The target is the catalytic domain of a resolvase/invertase-type recombinase from Eubacteriales. The site considered here runs along a beta strand and takes in a neighbouring strand and nearby helices and loops. The binder is a nanobody, numbered sequentially along its chain rather than by an antibody scheme. All structures and effects on binding come from computation, not measurement.

Target sequence: MKNSIKQQGNRVWIYCRVDCLDDMALKFQQEQMAEYARKQGWEVIGITAEQESGLDFNRKGLKEIMEAVKAERVDIVLAKSVCRIGRDVYKTMECVEWMNRYGVKLISADNGEVDFKPANDIIGFMMTV

Starting nanobody: EVQLVESGGGLVQPGGSLRLSCTTSTSISSLDSMGWYRQAPGKQRELVASISSDGSTYYADSMKGRFTISRDNARNTVFLEMNNLTTEDTAVYYCNAQRRRSPNVLLPYWGQGTQVTVSS

The predicted pose of the binder on its target:
């Protein structure tokens, strides 16, 4: 067992998803994310990968990410792009905000840290017009 | 939990050879993959070689056939044969294993490392 009190830092849980049965595409995504984490100097502590629809927010892999966020002292969830988390903007935003409440950042290899605060500002602006 | 113990490191002259060993606390056949990484002072940890559960191997380009990864399932041991060593191969070498926790989840494990020093 690793230390009972984990060192604060860049402990990463990788999440990969493809929509269809394609083991090679999923494995390639895993390898890309592991290399990305290595270049950042991040410690990969777990990898979740699945072949499921991005519209299904009850899928097993997302539930396993949520359990890891609670139990494993994750600092970063790393995905290739935001759409790996999901293809519904509001549900994806809810997942990211939930992670943030546990002190966990979603980082997209393609786009950097994912932050939906500007979207909330846009929604608030629209309500005033 | 998977415990990994490396051995076989040491001091060797340029052009020399070493064999590293990594023994696991669990059956190698129950692991998704095992491999070797290295970290030179001031550098990032890099992959050296890996071997999957089906016996497939991978080598980083810089190893150029000088290194060979193999395993002995009966002894729960993975080996790295290193030949024609140069001072640039000086590093701490870490054994790595990945254990599948569920159909969707892999967990990585690391050994404590063994020092390899190539110096005349």
């Amino acid at each position: 067992m690793k230390n009972s009190i984990k060192q604060q830092g860049n402990r990463v849980w990788i999440y990969c998803r493809v929509d269809c049965l394609d083991d090679m595409a999923l494995k390639f995504q895993q390898e890309q994310m592991a290399e990305y984490a290595r270049k950042q100097g991040w410690e990969v502590i777990g990898i979740t990968a699945e072949q499921e629809s991005g519209l299904d927010f009850n899928r097993k892999g997302l539930k396993e990410i949520m359990e890891a966020v609670k139990a494993e002292r994750v600092d970063i969830v790393l995905a290739k792009s935001v759409c790996r988390i999901g293809r519904d903007v509001y549900k994806t935003m809810e997942c990211v905000e939930w992670m943030n409440r546990y002190g966990v950042k979603l980082i997209s290899a393609d786009n950097g840290e994912v932050d939906f605060k500007p979207a909330n500002d846009i929604i608030g602006f629209m309500m005033t017009v | 939990e998977v415990q990994l113990v490396e051995s076989g490191g040491g001091l060797v002259q340029p052009g020399g050879s070493l064999r590293l060993s990594c023994t696991t606390s669990t059956s190698i056949s129950s692991l998704d993959s095992m491999g070797w990484y290295r970290q030179a002072p001031g550098k990032q940890r890099e992959l050296v070689a890996s071997i999957s559960s089906d016996g497939s191997t991978y080598y980083a380009d810089s190893m150029k056939g000088r290194f060979t990864i193999s395993r002995d399932n009966a002894r729960n041991t993975v080996f790295l044969e290193m030949n024609n060593l140069t001072t640039e191969d000086t590093a701490v070498y870490y054994c790595n294993a990945q254990r599948r926790r569920s159909p969707n989840v892999l967990l990585p494990y690391w050994g404590q490392g063994t020092q390899v020093t190539v110096s005349s």

The starting design lays its CDR3 loop along the target's strand from Ile45 to Ala49. Each round changes the running best, initially this design, and is compared with it. Edited residues always belong to the binder.

Round 1 makes p.Leu107Met in CDR3, where leucine rests against the target's Trp13. Predicted binding is essentially unchanged, and leucine stays. Methionine meets the same ring, suggesting that either greasy side chain can cover it.

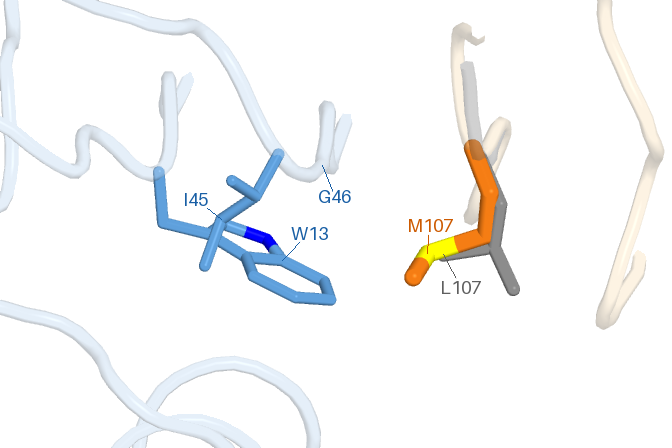
p.Leu107Met near target Trp13, Ile45 and Gly46, with the old side chain gray, the new one orange and target residues blue. In every panel, a dashed line is a polar contact in that particular model; some don't hold up in repeat predictions, and the text doesn't count them.

Round 2 pairs p.Asn104Thr with p.Val105Asp. Asn104 hydrogen-bonds backbone to backbone with the target's Ala49, while Val105 nestles against Trp13, Thr48 and Glu64. The pair is predicted to impair binding severely and is dropped. No reliable bound arrangement emerges. Aspartate beside Glu64 could be repelled, but the threonine may also contribute.

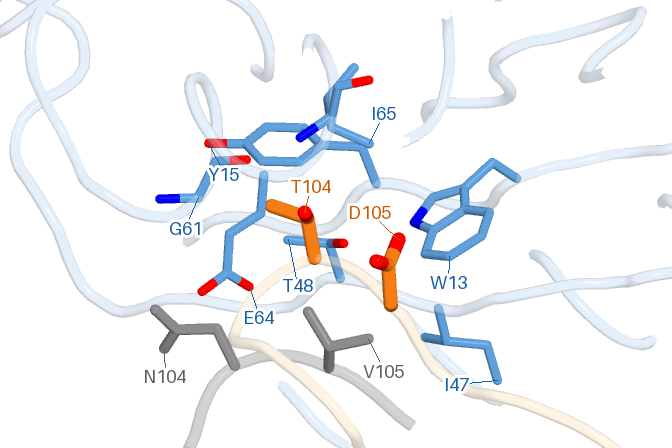
p.Asn104Thr and p.Val105Asp, overlaid on the earlier pose near target Trp13, Thr48 and Glu64.

Round 3 combines p.Arg101Asp and p.Pro108Arg. In CDR3, Arg101 forms a salt bridge with the target's Glu72, and Pro108 leans on Ile45. The variant is a far poorer predicted binder and is discarded. Its position on the target is uncertain. Acid facing acid, or a charge against a hydrophobic patch, could each be responsible.

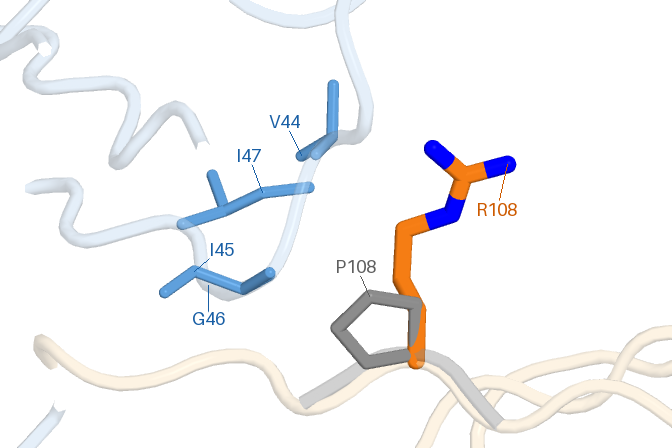
p.Pro108Arg, overlaid on the earlier pose beside target Val44 to Ile47.

Round 4 tries p.Val105Ile alone, at the valine touching the target's Trp13, Thr48 and Glu64. The modelled interaction gets much weaker, so valine remains. The nanobody no longer finds a convincing placement. Isoleucine adds just one methylene group, which suggests very little room here.

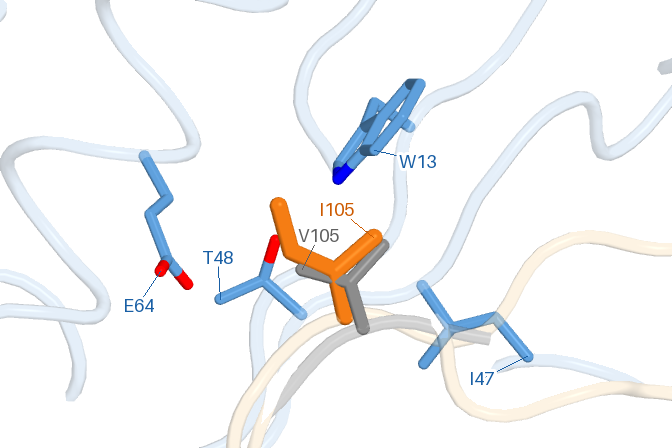
p.Val105Ile among target Trp13, Ile47, Thr48 and Glu64.

Round 5 introduces p.Arg101Ile and p.Ser102Leu, replacing the salt bridge partner of the target's Glu72 and a serine that hydrogen-bonds to Glu64. Together they are expected to hurt badly, and neither is kept. The complex cannot be modelled with confidence. Neither hydrocarbon side chain can satisfy a carboxylate, though their separate costs are unknown.

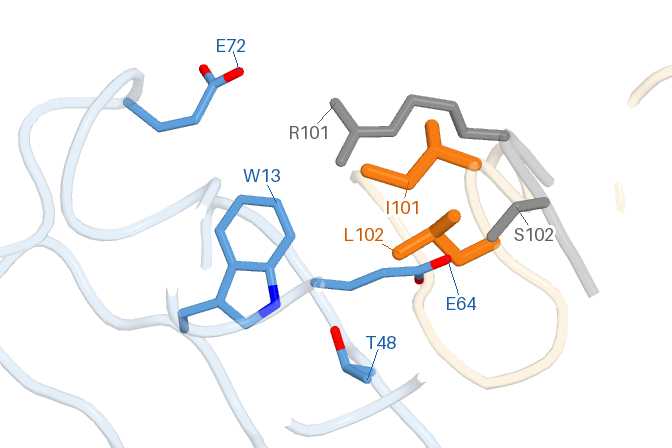
p.Arg101Ile and p.Ser102Leu, overlaid on the earlier pose near target Glu64 and Glu72.

Round 6 applies p.Leu107Pro to the leucine lying on the target's Trp13. By the score it is greatly inferior, and it is set aside. No dependable pose results. Since methionine is tolerated, the likely problem is proline's ring, which constrains the backbone where CDR3 follows the target strand.

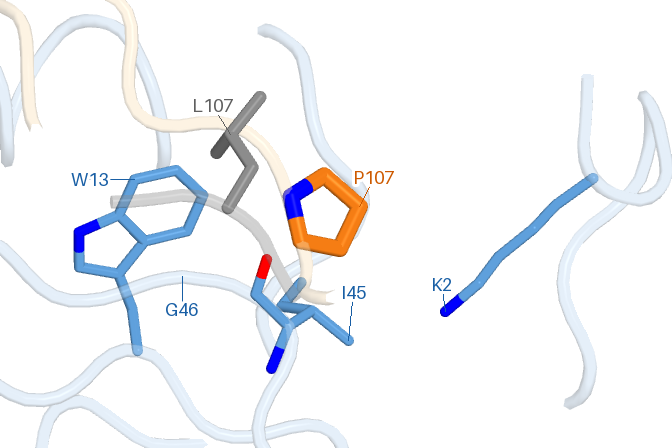
p.Leu107Pro, overlaid on the earlier pose near target Trp13, Ile45 and Gly46.

Round 7 makes p.Pro108Leu, at the proline touching the target's Ile45. This is predicted to improve binding greatly and becomes the running best. Leucine spreads across Val44, Ile45, Gly46 and Ile47 and forms a backbone hydrogen bond with Ile45. The binder's framework Trp110 also gains a hydrogen bond to the backbone of Val44. Unlike proline, leucine has a backbone NH to donate, so it probably extends the strand pairing while burying more hydrophobic surface.

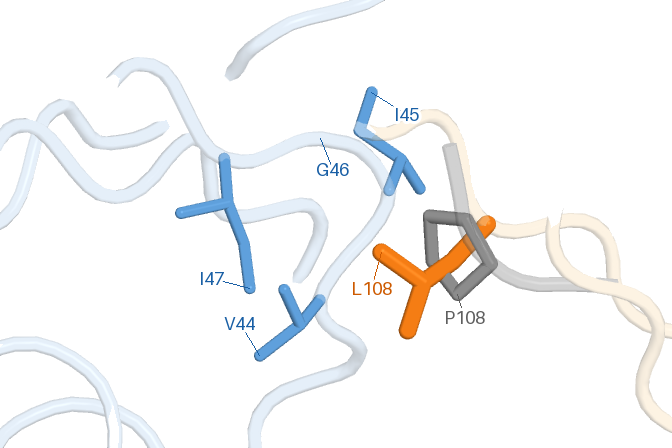
p.Pro108Leu against target Val44, Ile45, Gly46 and Ile47.

Round 8 joins p.Asn104Tyr to p.Val105Lys. Asn104 pairs with the backbone of the target's Ala49, and Val105 now touches Trp13 and Glu64. The modelled interaction weakens sharply, and both edits are abandoned. There is no trustworthy placement to inspect. Lysine might complement Glu64 in charge yet be too long for the space, although tyrosine could also be at fault.

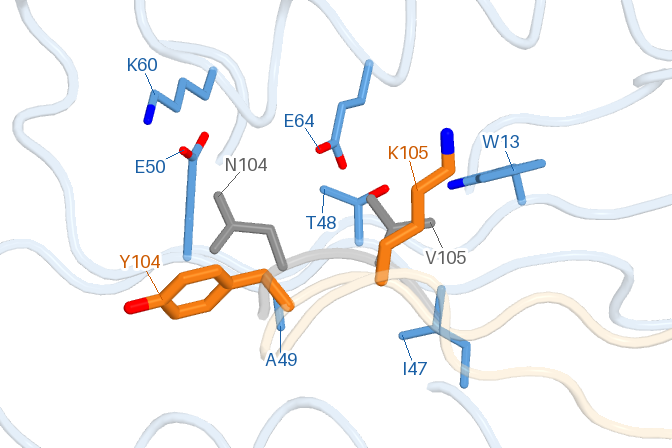
p.Asn104Tyr and p.Val105Lys near target Trp13, Thr48, Ala49 and Glu64.

Round 9 tests p.Val105Thr, again at the valine against the target's Trp13 and Glu64. The result is a better predicted binder and takes over as the running best. Threonine keeps the Trp13 contact and hydrogen-bonds to Thr48 and Glu64, although the binder's Leu106 loses its packing against Ile47. Threonine is about valine's size but swaps a methyl for a hydroxyl, which seems to suit a cramped, partly polar spot.

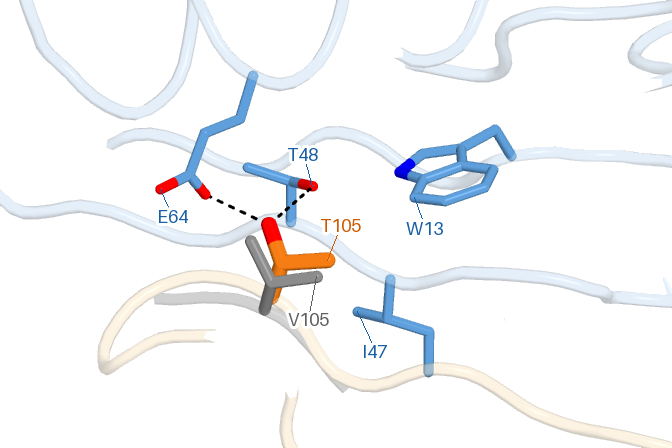
p.Val105Thr among target Trp13, Ile47, Thr48 and Glu64.

Round 10 makes p.Arg101Ser, at the arginine paired with the target's Glu72. Predicted binding hardly moves, and arginine is retained. Serine makes no consistent target contact, so the salt bridge appears to add little, perhaps because water competes for its charges.

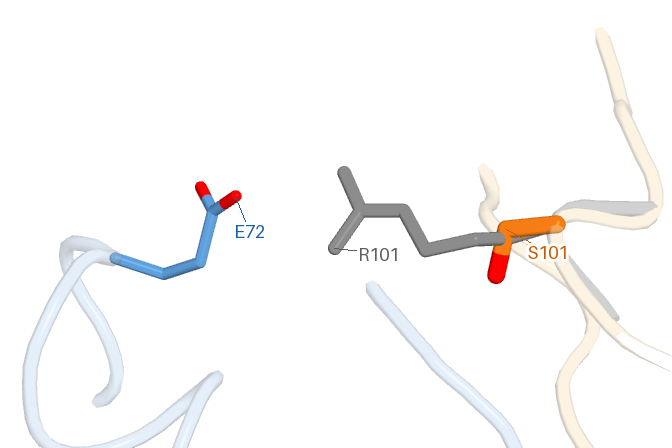
p.Arg101Ser with target Glu72.

Round 11 couples p.Thr105Gln with p.Leu106Tyr. Thr105 touches the target's Trp13 and bonds to Thr48 and Glu64, while Leu106 pairs with the backbone of Ile47. The combination is expected to hurt greatly and is not adopted. Where the nanobody sits becomes unclear. Both replacements are larger, so crowding is plausible, but it cannot be pinned on either.

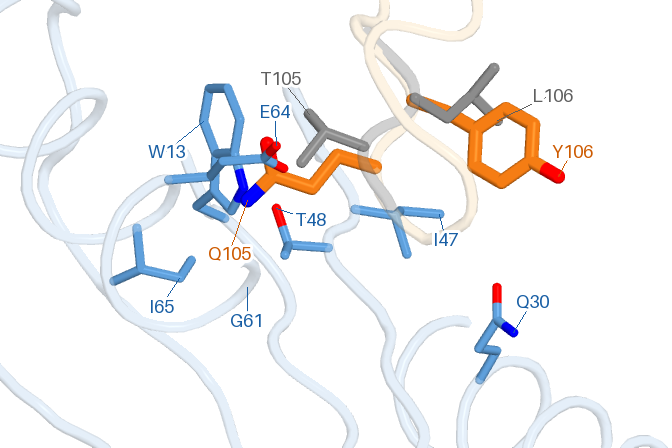
p.Thr105Gln and p.Leu106Tyr, overlaid on the earlier pose near target Trp13, Ile47, Thr48 and Glu64.

Round 12 brings p.Tyr58Lys and p.Leu107Val. Tyr58, in CDR2, has no persistent target contact, and Leu107 lies on the target's Trp13. The variant is superior by the score, and both edits enter the running best. Lys58 also lacks a steady contact, Val107 still meets Trp13, and the binder's framework Arg45 gains a salt bridge with the target's Glu43. That bridge may help, but the contacts do not reveal which edit matters.

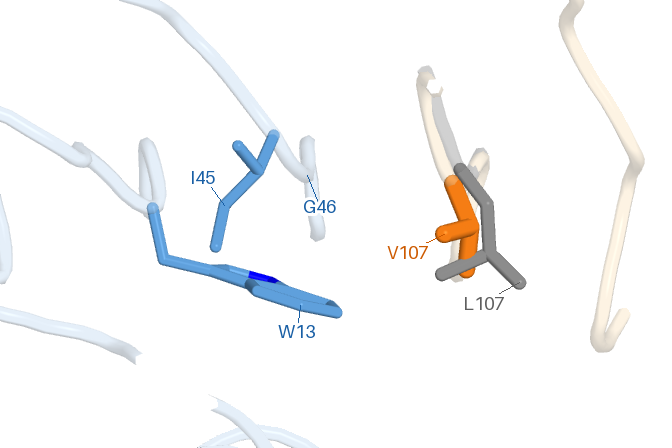
p.Leu107Val near target Trp13, Ile45 and Gly46.

Round 13 places p.Leu106Pro at the residue whose backbone bonds with the target's Ile47. It is predicted to impair binding heavily, and leucine is kept. No credible complex is obtained. Proline lacks an amide hydrogen and restricts the chain, so it probably breaks the strand pairing.

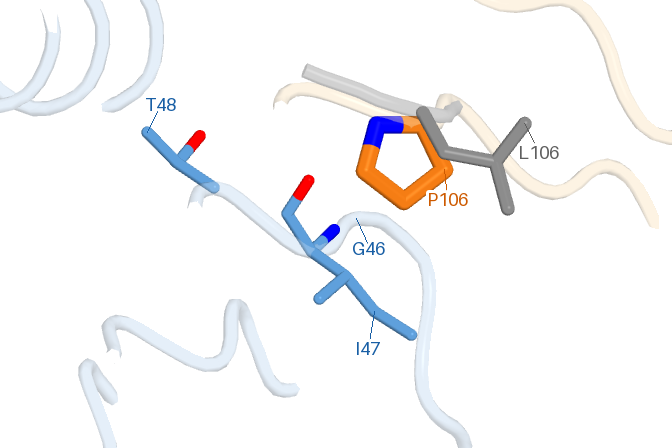
p.Leu106Pro, overlaid on the earlier pose beside target Gly46, Ile47 and Thr48.

Round 14 tries p.Leu106Ser at the same backbone partner of the target's Ile47. This gives a poorer predicted binder and is not carried forward. The backbone bond survives, but the binder's Val107 loses contact with Trp13, and its framework Gln44 stops packing against Arg38. Leucine's side chain may therefore help hold the loop in position.

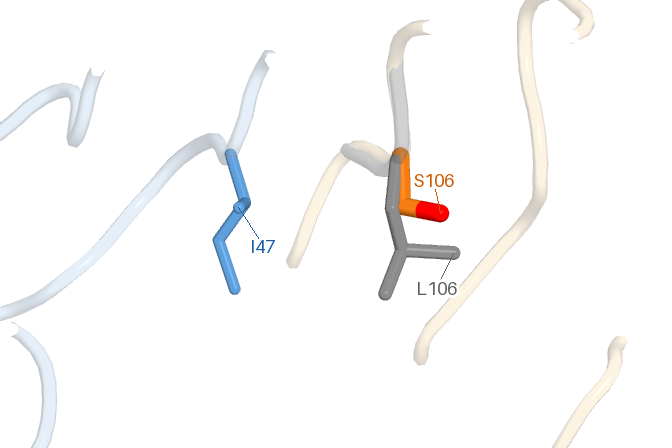
p.Leu106Ser beside target Ile47.

Round 15 makes p.Leu108Thr, where leucine covers the target's Val44 to Ile47 and bonds with the backbone of Ile45. The modelled interaction becomes far weaker, so leucine stays. Threonine preserves the backbone bond but packs only against Ile45. Strand pairing alone is apparently not enough, and leucine's hydrophobic reach seems to matter too.

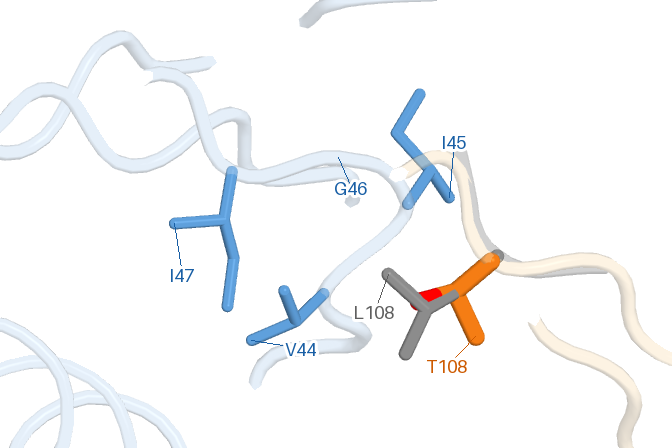
p.Leu108Thr against target Val44, Ile45, Gly46 and Ile47.

Round 16 applies p.Ser102Ala to the serine hydrogen-bonded to the target's Glu64. It is inferior by the score, and serine remains. Alanine only grazes Glu64, and the binder's Thr105 now rests against that glutamate without hydrogen-bonding to it. The serine hydroxyl likely helps orient the carboxylate for threonine as well.

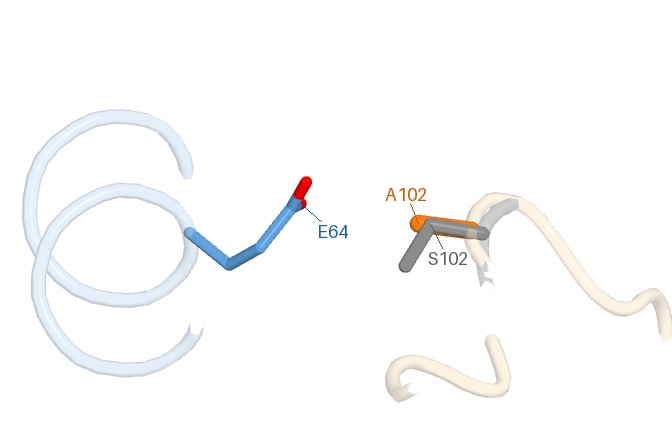
p.Ser102Ala beside target Glu64.

Round 17 combines p.Arg101Leu with p.Leu108Thr, changing the partner of the target's Glu72 and the leucine spanning Val44 to Ile47. The pair is expected to hurt considerably and is dropped. Leu101 has no lasting contact, and Thr108 retains only its packing and backbone bond with Ile45. Round 15 suggests that threonine is enough to explain the loss.

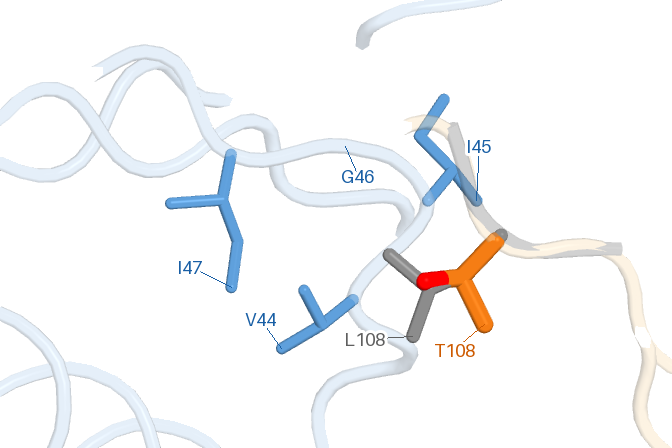
p.Leu108Thr, one of the round's two edits, beside target Val44 to Ile47.

The best design overall comes from round 12 and carries p.Tyr58Lys, p.Val105Thr, p.Leu107Val and p.Pro108Leu. It is a far better predicted binder than the start, with a confidently modelled interface.

Final nanobody: EVQLVESGGGLVQPGGSLRLSCTTSTSISSLDSMGWYRQAPGKQRELVASISSDGSTKYADSMKGRFTISRDNARNTVFLEMNNLTTEDTAVYYCNAQRRRSPNTLVLYWGQGTQVTVSS

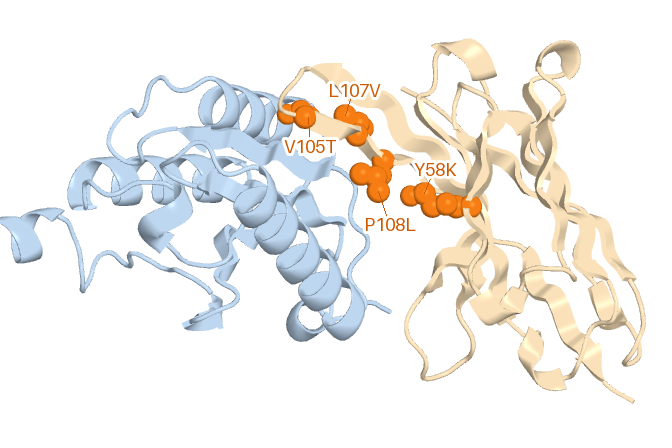
The final complex, with the target pale blue, the binder pale orange and side chains that differ from the start as orange spheres.

For this target, the predictions favor a CDR3 that pairs like a beta strand, with binder positions 104, 106 and 108 bonded to the backbones of the target's Ala49, Ile47 and Ile45. Position 108 does best with leucine's hydrophobic reach, and 106 prefers leucine to serine. Position 107 needs a nonpolar side chain on Trp13, with leucine, methionine and valine all accommodated. Small hydroxyl side chains suit the target's Glu64: serine at 102 and threonine at 105, the latter also reaching Thr48 and Trp13.

At the edge, the binder's framework Gln44 meets the target's Arg38 and Lys39, Arg45 meets Glu43, and Trp110 meets Glu43 and Val44, though none is edited directly. The salt bridge from position 101 to Glu72 looks dispensable. The predictions argue against proline at 106 to 108, extra bulk at 105, small polar side chains at 106 or 108, and losing the hydroxyl at 102.